The target is the 50S ribosomal protein L14 from Chlorophyta.

Target sequence: MIIDGTRLVVTDNSGAKEVECIKTRGRFASIGDVITCSVKKAIKGKVSQGQVVKAVVVETKKEVQRKDGSVIKFDKNACVLVNQKGLPIGTRVLGFVTHELRARQMMKVLSLAARVF

Starting minibinder sequence: PSPLEILMRFGIVLFARGVDAEKIIKEIIEKVKENGPESLPEAAREVLKKHLKSERRFEYYLRIFLRIYRRVLNQ

The predicted pose of the binder on its target:
């Protein structure tokens, strides 16, 4: 569960390392939701400390109970920064370096397909 | 809202979590092109069932997809 003030680790190569959630849609955000964040820790890159950015939540600390009672365990809140079009700002996510070219092609395909839908 | 916004969010989640996002999203897009945009939830269910052999993982990611779908439609 992500609420205002929640800190998230950025799992891409956008330049941001940590963000703080400043706005959710509704009372809270979970996996798959877009949130508005401020950048709290950054290195040289496409974003700067203090910058307001959009992010997609990809992991949460909170345990998620399934219908069968199983619990999925998460270490930290994590997100990927996105632009106004909803595309990742960075070129790499979660250290999947070997898949970087495929990720770029997927994002291009999704972007071009927007003209079809 | 367009099916593309739903698929971009879902694709980002799949990719970040180590699932084969490119193959899954591409197949969903192909099915939606054939059957129209209203087929998106059925297409997602079919493609996820094909690629996720565990019923538990299938239900988990389908629930995430449907959450995104409803959130985008209710904007």
């Amino acid at each position: 569960m992500i609420i205002d003030g929640t800190r998230l680790v950025v799992t891409d190569n956008s330049g941001a390392k940590e963000v703080e959630c400043i706005k959710t849609r509704g009372r809270f955000a979970s996996i798959g939701d877009v949130i508005t964040c401020s950048v709290k820790k950054a290195i040289k890159g496409k974003v700067s400390q203090g910058q307001v950015v959009k992010a997609v939540v990809v992991e949460t600390k909170k345990e998620v109970q399934r219908k069968d009672g199983s619990v999925i365990k998460f270490d930290k809140n994590a997100c990927v920064l996105v632009n106004q079009k909803g595309l990742p700002i960075g070129t790499r996510v979660l250290g999947f370096v070997t898949h970087e070219l495929r990720a770029r092609q997927m994002m291009k395909v999704l972007s071009l397909a927007a003209r079809v839908f | 809202p367009s099916p593309l916004e739903i698929l971009m969010r879902f694709g980002i989640v799949l990719f970040a979590r180590g699932v084969d996002a490119e193959k899954i999203i591409k197949e969903i897009i192909e099915k939606v092109k054939e059957n129209g945009p209203e087929s998106l939830p059925e297409a997602a269910r079919e493609v996820l069932k094909k690629h996720l052999k565990s019923e538990r993982r299938f239900e988990y990611y389908l629930r995430i997809f449907l959450r995104i779908y409803r959130r985008v439609l209710n904007q």

All structures and outcomes below are computed predictions, and none has been tested by experiment.

## Mutant 1: R9K+A16I+R67K

In the starting binder, Arg9 rests against target Val34 and Ala16 against target Val58, while Arg67 touches target Ser30 and forms a salt bridge with Asp33. In the prediction, this mutant seems to bind far less strongly than the starting design, which remains the incumbent, or best design so far. No reliable pose emerges. Branched isoleucine may crowd the space that alanine fits, but the three changes cannot be separated.

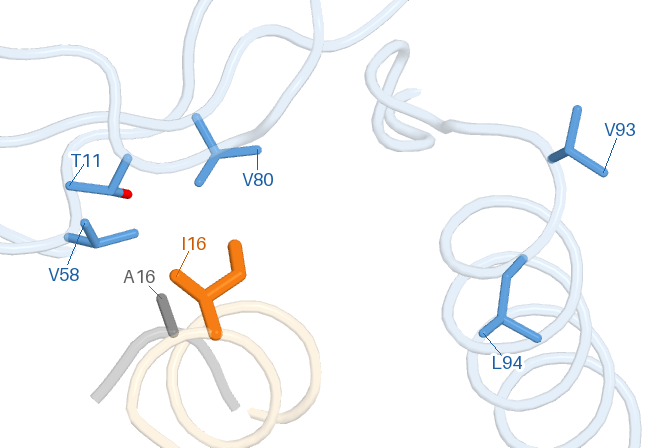
A16I near target Val58, Val80 and Val93, with the old side chain gray, the new one orange and target residues blue. Here and below, any dashes link polar atoms that lie close in one sampled model; a bond that most other predictions lack is treated as absent in the text.

## Mutant 2: I12R+G18E+R63V

Binder Ile12, in helix 1, sits against target Val56, Val80 and Pro88. Gly18 grazes target Phe96, and binder Arg63 has no lasting contact. Relative to the incumbent, these changes greatly weaken the predicted association. The binder cannot be placed with confidence. A likely cause is the cost of burying arginine's charge in a hydrophobic patch.

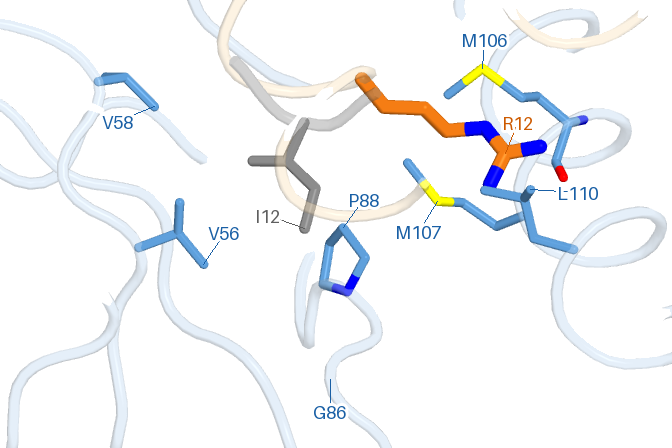
I12R laid onto the earlier pose, near target Val56, Val58 and Pro88.

## Mutant 3: V13A+F15E+I68H

Binder Val13 contacts target Ile31, Phe15 lies against target Val93 and Ala103, and Ile68 covers target Gly32. The model suggests that the changes leave affinity far lower than before. It finds no dependable pose, plausibly because three nonpolar contact residues become smaller, charged or polar at once.

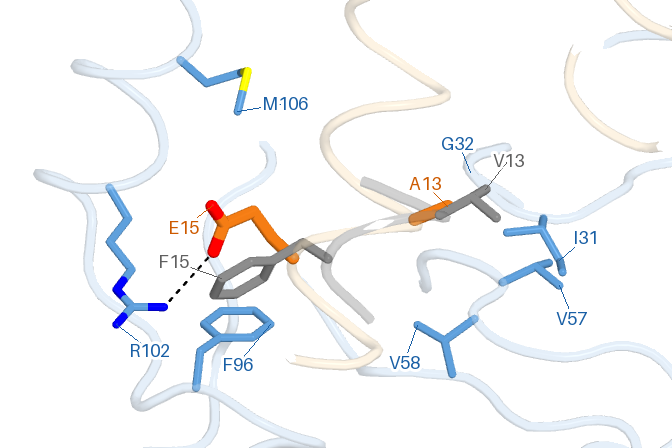
F15E and V13A near target Ile31, Val58, Phe96 and Met106.

## Mutant 4: R63E+I64V

In binder helix 4, Arg63 has no stable partner and Ile64 touches target Ile31. On assessment, the mutant is predicted to perform like the incumbent, and it is not adopted. Glu63 also lacks a partner, and Val64 still reaches target Ile31. Reversing a charge outside the interface and trimming one carbon within it appear to cost little here.

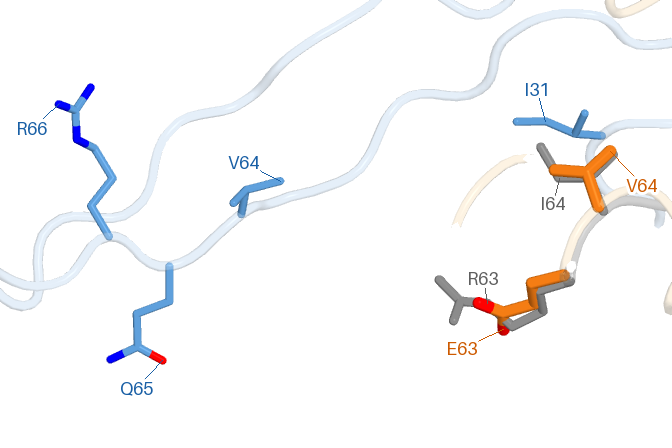
I64V and R63E near target Ile31, Val64, Gln65 and Arg66.

## Mutant 5: R17L+E22W+R71V

Binder Arg17 hydrogen-bonds to the backbone of target Val58, and Glu22 brushes target Gln105 and Met106. Binder Arg71 bonds to the backbone of target Arg25 and forms a salt bridge with Asp33. Our model suggests that these changes hinder recognition of the target.

Trp22 settles against target Gln105 and Val109, and binder Asn74 gains a backbone hydrogen bond to target Arg25. However, Leu17 and Val71 only skim the surface. The gains probably fail to repay the lost polar interactions.

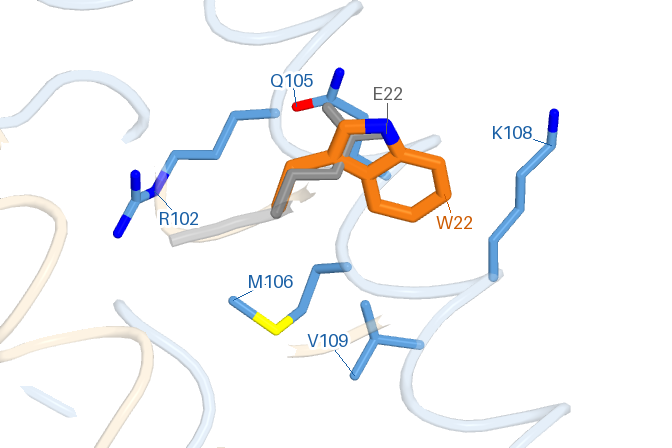
E22W near target Gln105, Met106 and Val109.

## Mutant 6: F15Y+V32I

Binder Phe15 contacts target Val93 and Ala103, and Val32, in helix 2, contacts target Phe117. As modelled, this mutant seems to bind more strongly than the incumbent, so both changes carry forward.

The pose shifts: Tyr15 keeps target Val93, and Ile32 lightly touches target Met106. Binder Pro3, Met8 and Lys33 lose their contacts with target Phe117, Leu110 and Val116, respectively. These contacts do not explain the gain.

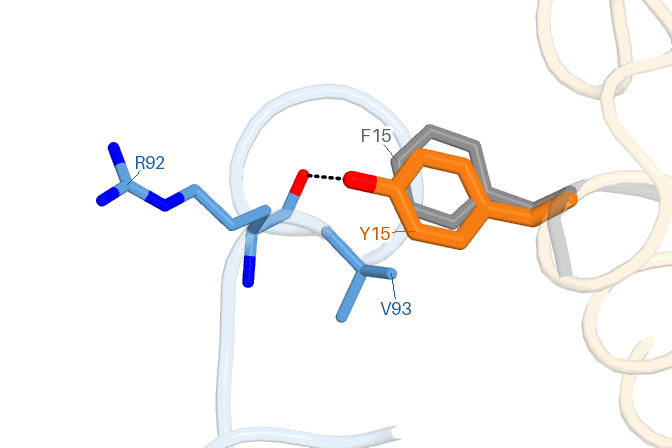
F15Y near target Arg92 and Val93, with the old binder laid onto the new pose.

## Mutant 7: L7S+R71K

Binder Leu7 has no consistent contact, while Arg71 forms a salt bridge with target Asp33. Relative to the incumbent, the pair weakens the computed association. Yet Lys71 keeps the bridge, and binder Val13 gains contact with target Val58. Lysine may substitute imperfectly for arginine's broad guanidinium group, or serine may destabilize helix 1.

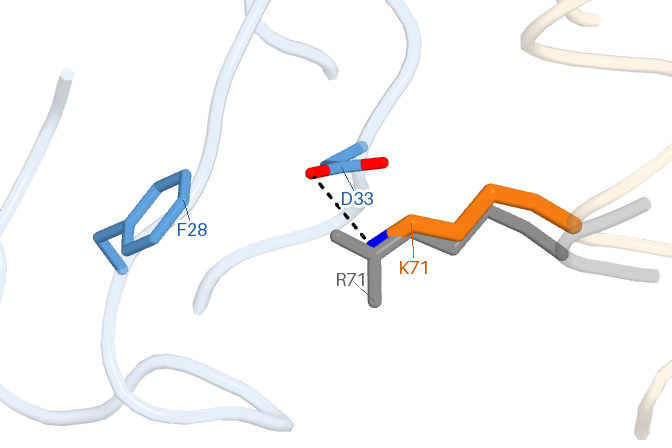
R71K near target Phe28 and Asp33.

## Mutant 8: V13I+A16F

On helix 1, binder Val13 meets target Ile31 and Ala16 meets target Val58. The model suggests that enlarging both leaves affinity lower than before.

Ile13 adds contact with target Val58, and Phe16 reaches target Thr11, Asp12, Val80 and Val93. The binder moves, making other new contacts but separating its Ile12 from target Val56. The added bulk may lever the helix out of place, so more contacts need not mean a better fit.

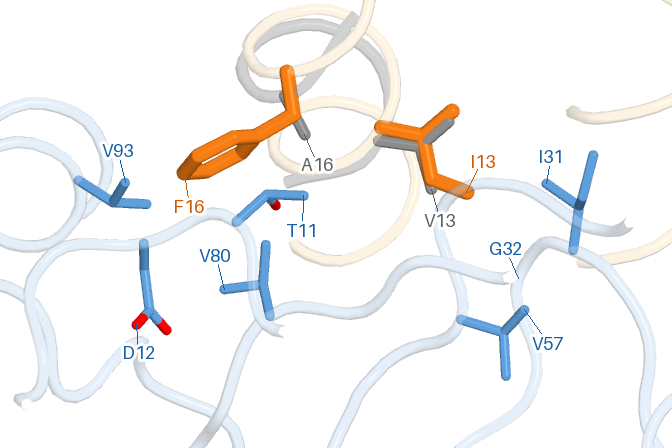
V13I and A16F near target Thr11, Asp12, Ile31, Val80 and Val93.

## Mutant 9: P1S+L4S+Y15N

In the incumbent, Pro1 and Leu4 have no lasting contacts, and Tyr15 rests on target Val93. Once assessed, the mutant is expected to outperform the incumbent, and all three changes are kept.

In a shifted pose, Ser1 lies against target Phe117 and hydrogen-bonds to its backbone. Ser4 grazes target Ala113, Ala114 and Phe117, while Asn15 only brushes target Val93 and Phe96. The new attachment to the target's C-terminus may supply the gain, although no change is tested alone.

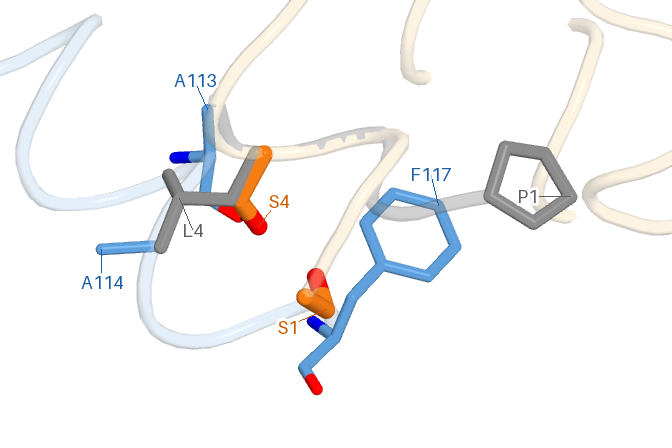
L4S and P1S near target Ala113, Ala114 and Phe117, with the old binder laid onto the new pose.

## Mutant 10: S1V+P3I+A16M

Binder Ser1 and Pro3 both touch target Phe117, with Ser1 also bonding to its backbone, and Ala16 touches target Val58. Our model suggests that these changes severely hinder recognition.

The binder shifts, leaving Val1 and Ile3 in faint contact around target Ser111, without the hydrogen bond. Met16 spreads over target Thr11, Val58, Val80 and Val93. Losing the terminal attachment and crowding position 16 could both contribute.

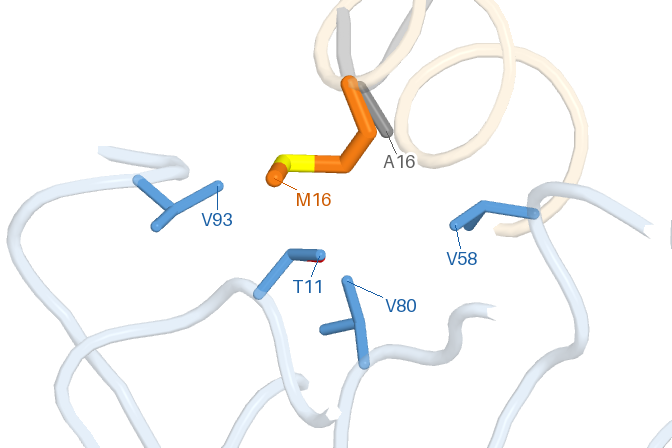
A16M near target Thr11, Val58, Val80 and Val93, with the old binder laid onto the new pose.

## Mutant 11: R17W+Y60I+Q75D

Binder Arg17 bonds to the backbone of target Val58 and here forms a salt bridge with Glu59. Tyr60 grazes target Ile31, and Gln75 hydrogen-bonds to target Arg25. By prediction, this mutant seems to bind less strongly than the incumbent.

Trp17 keeps the backbone bond and meets target Ile31 and Phe74, but loses the bridge. Ile60 reaches target Arg66 and Ile72, and Asp75 pairs with target Arg25. Meanwhile, the binder's own Glu59 approaches target Asp68. That repulsion and the lost bridge may outweigh the new contacts.

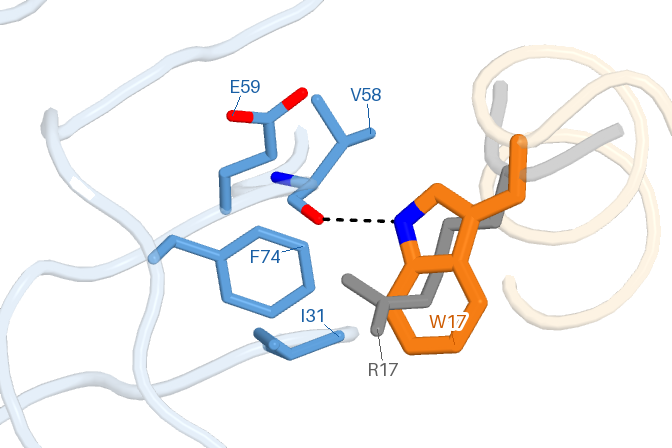
R17W near target Ile31, Val58, Glu59 and Phe74.

## Mutant 12: P3W+N15V

Binder Pro3 sits against target Phe117, and Asn15 lightly touches target Val93 and Phe96. Relative to the incumbent, these changes weaken the modelled association.

The pose moves, and Val15 contacts target Val93, Gln105 and Met106. Binder Ser1, Leu7 and Met8 also gain contacts, but Trp3 only skims target Val116 and Phe117. Tryptophan may be too large to sit where proline does.

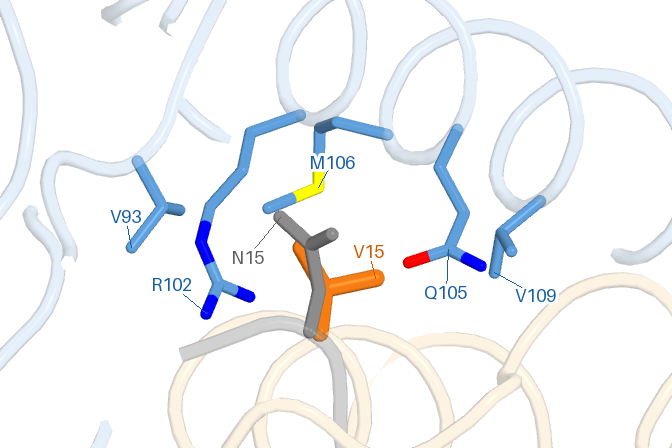
N15V near target Val93, Gln105 and Met106.

## Mutant 13: L7R+M8G

Binder Leu7 has no stable partner, while Met8 lies against target Leu87 and Leu110. The model suggests that this pair leaves affinity much lower than before. No trustworthy pose results. Glycine removes a hydrophobic side chain and tends to loosen helices, making it a likely cause, though the new charge at position 7 may also matter.

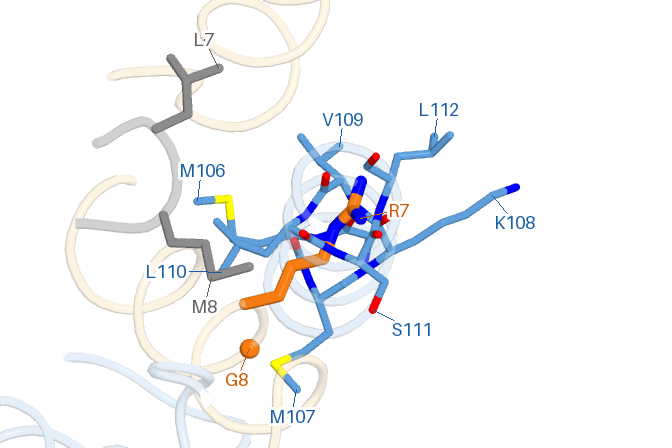
M8G and L7R laid onto the earlier pose, near target Met106, Val109 and Leu110.

## Mutant 14: P3V+M8I+K33Q

Binder Pro3 contacts target Phe117, Met8 contacts target Leu87 and Leu110, and Lys33 brushes target Val116. The assessment predicts that this mutant outperforms the incumbent, and its changes carry forward.

Val3 and Gln33 both rest against target Phe117, and Ile8 meets target Leu87 and Ala114. Binder Ser4 gains a hydrogen bond to the backbone of target Phe117, and Leu7 now engages target Ala113 and Phe117. Together, the changes appear to fit helices 1 and 2 more closely around the target's C-terminus.

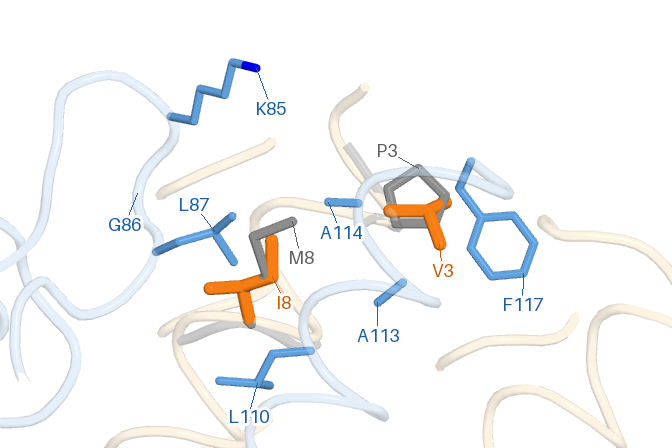
M8I and P3V near target Leu87, Leu110, Ala114 and Phe117.

## Mutant 15: V19L+K23R+K26L

Binder Val19, in a loop, and Lys23, in helix 2, make no lasting contacts, while Lys26 grazes target Val109. Our model suggests that these changes hinder recognition.

None of the new side chains holds a contact, yet the pose shifts. Binder Val3 leaves target Phe117, and Ser4 loses its bonds to the backbone of target Ala113 and Phe117. A new backbone bond from binder Asn74 to target Arg25 apparently does not compensate. Peripheral changes may thus disturb an interface indirectly.

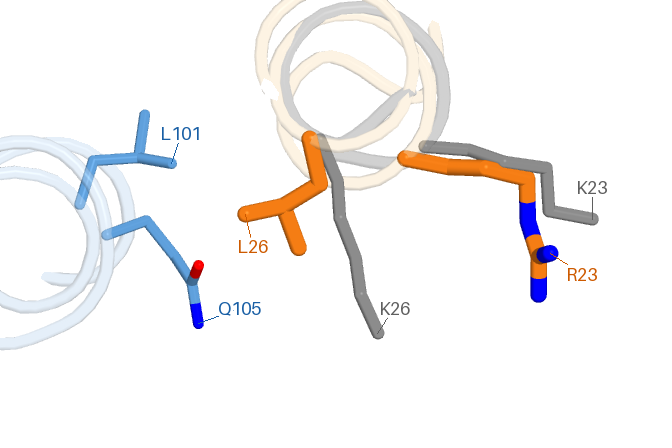
K26L and K23R near target Leu101 and Gln105, with the old binder laid onto the new pose.

## Mutant 16: R17H+E30R

Binder Arg17 hydrogen-bonds to the backbone of target Val58, and binder Glu30 has no consistent partner. In the prediction, this mutant seems to bind about as strongly as the incumbent, which stays.

His17 preserves the bond. The pose shifts, detaching binder Val3 and Ser4 from their C-terminal partners, while binder Glu22, Lys26 and Gln33 gain target Phe96, Glu100 and Arg104, respectively. The gains and losses may roughly cancel.

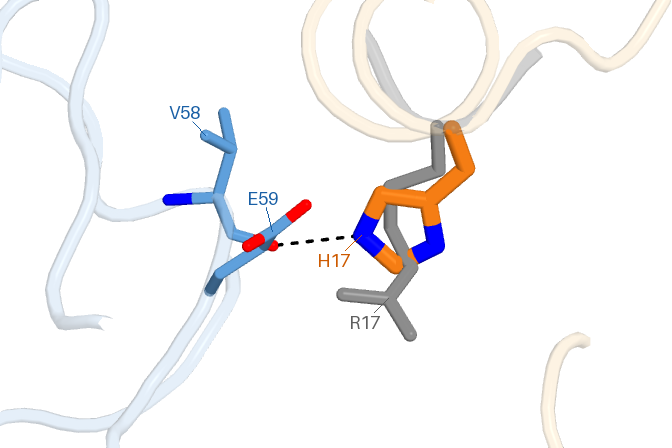
R17H near target Val58 and Glu59, with the old binder laid onto the new pose.

## What this target wants

The best design is mutant 14, predicted to bind far better than the start. It carries P1S+P3V+L4S+M8I+F15N+V32I+K33Q.

Final sequence: SSVSEILIRFGIVLNARGVDAEKIIKEIIEKIQENGPESLPEAAREVLKKHLKSERRFEYYLRIFLRIYRRVLNQ

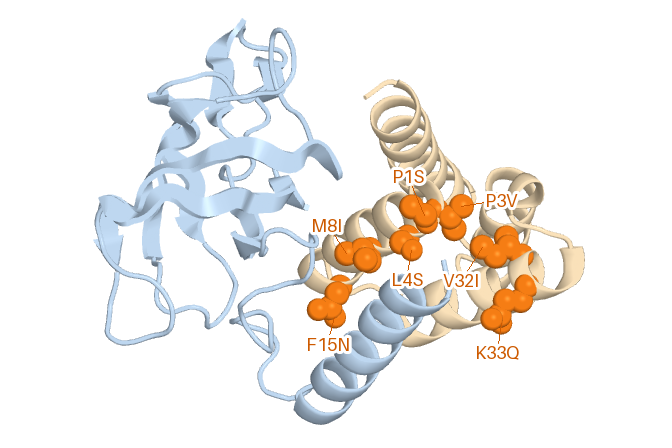
The final complex, with the target pale blue, the binder pale orange and side chains that differ from the start as orange spheres.

Because every mutant combines changes, preferences at single positions are inferences. The predictions favor a nonpolar face on binder helix 1, with Ile8, Ile12, Val13 and Ala16 covering target Leu87, Val56, Ile31 and Val58. Position 16 seems to need a small side chain, whereas position 15 accepts neutral, polar tyrosine or asparagine.

They also favor enclosing target Phe117 with binder Val3, Leu7, Ile29, Ile32 and Gln33, while a small hydrogen-bonding residue, Ser4, engages the nearby target backbone. Binder position 17 does best with arginine or histidine bonding to the backbone of target Val58. On helix 4, the favored arrangement pairs Arg67 and Arg71 with target Asp33 and places aliphatic residues 64 and 68 over target Ile31 and Gly32.

The predictions argue against charge on helix 1's nonpolar face, glycine at position 8, bulk at 3 or 16, polar replacements for Leu7, and replacing the arginines that face target Asp33. Even changes outside the interface deserve caution when they pull the binder away from the target's C-terminus.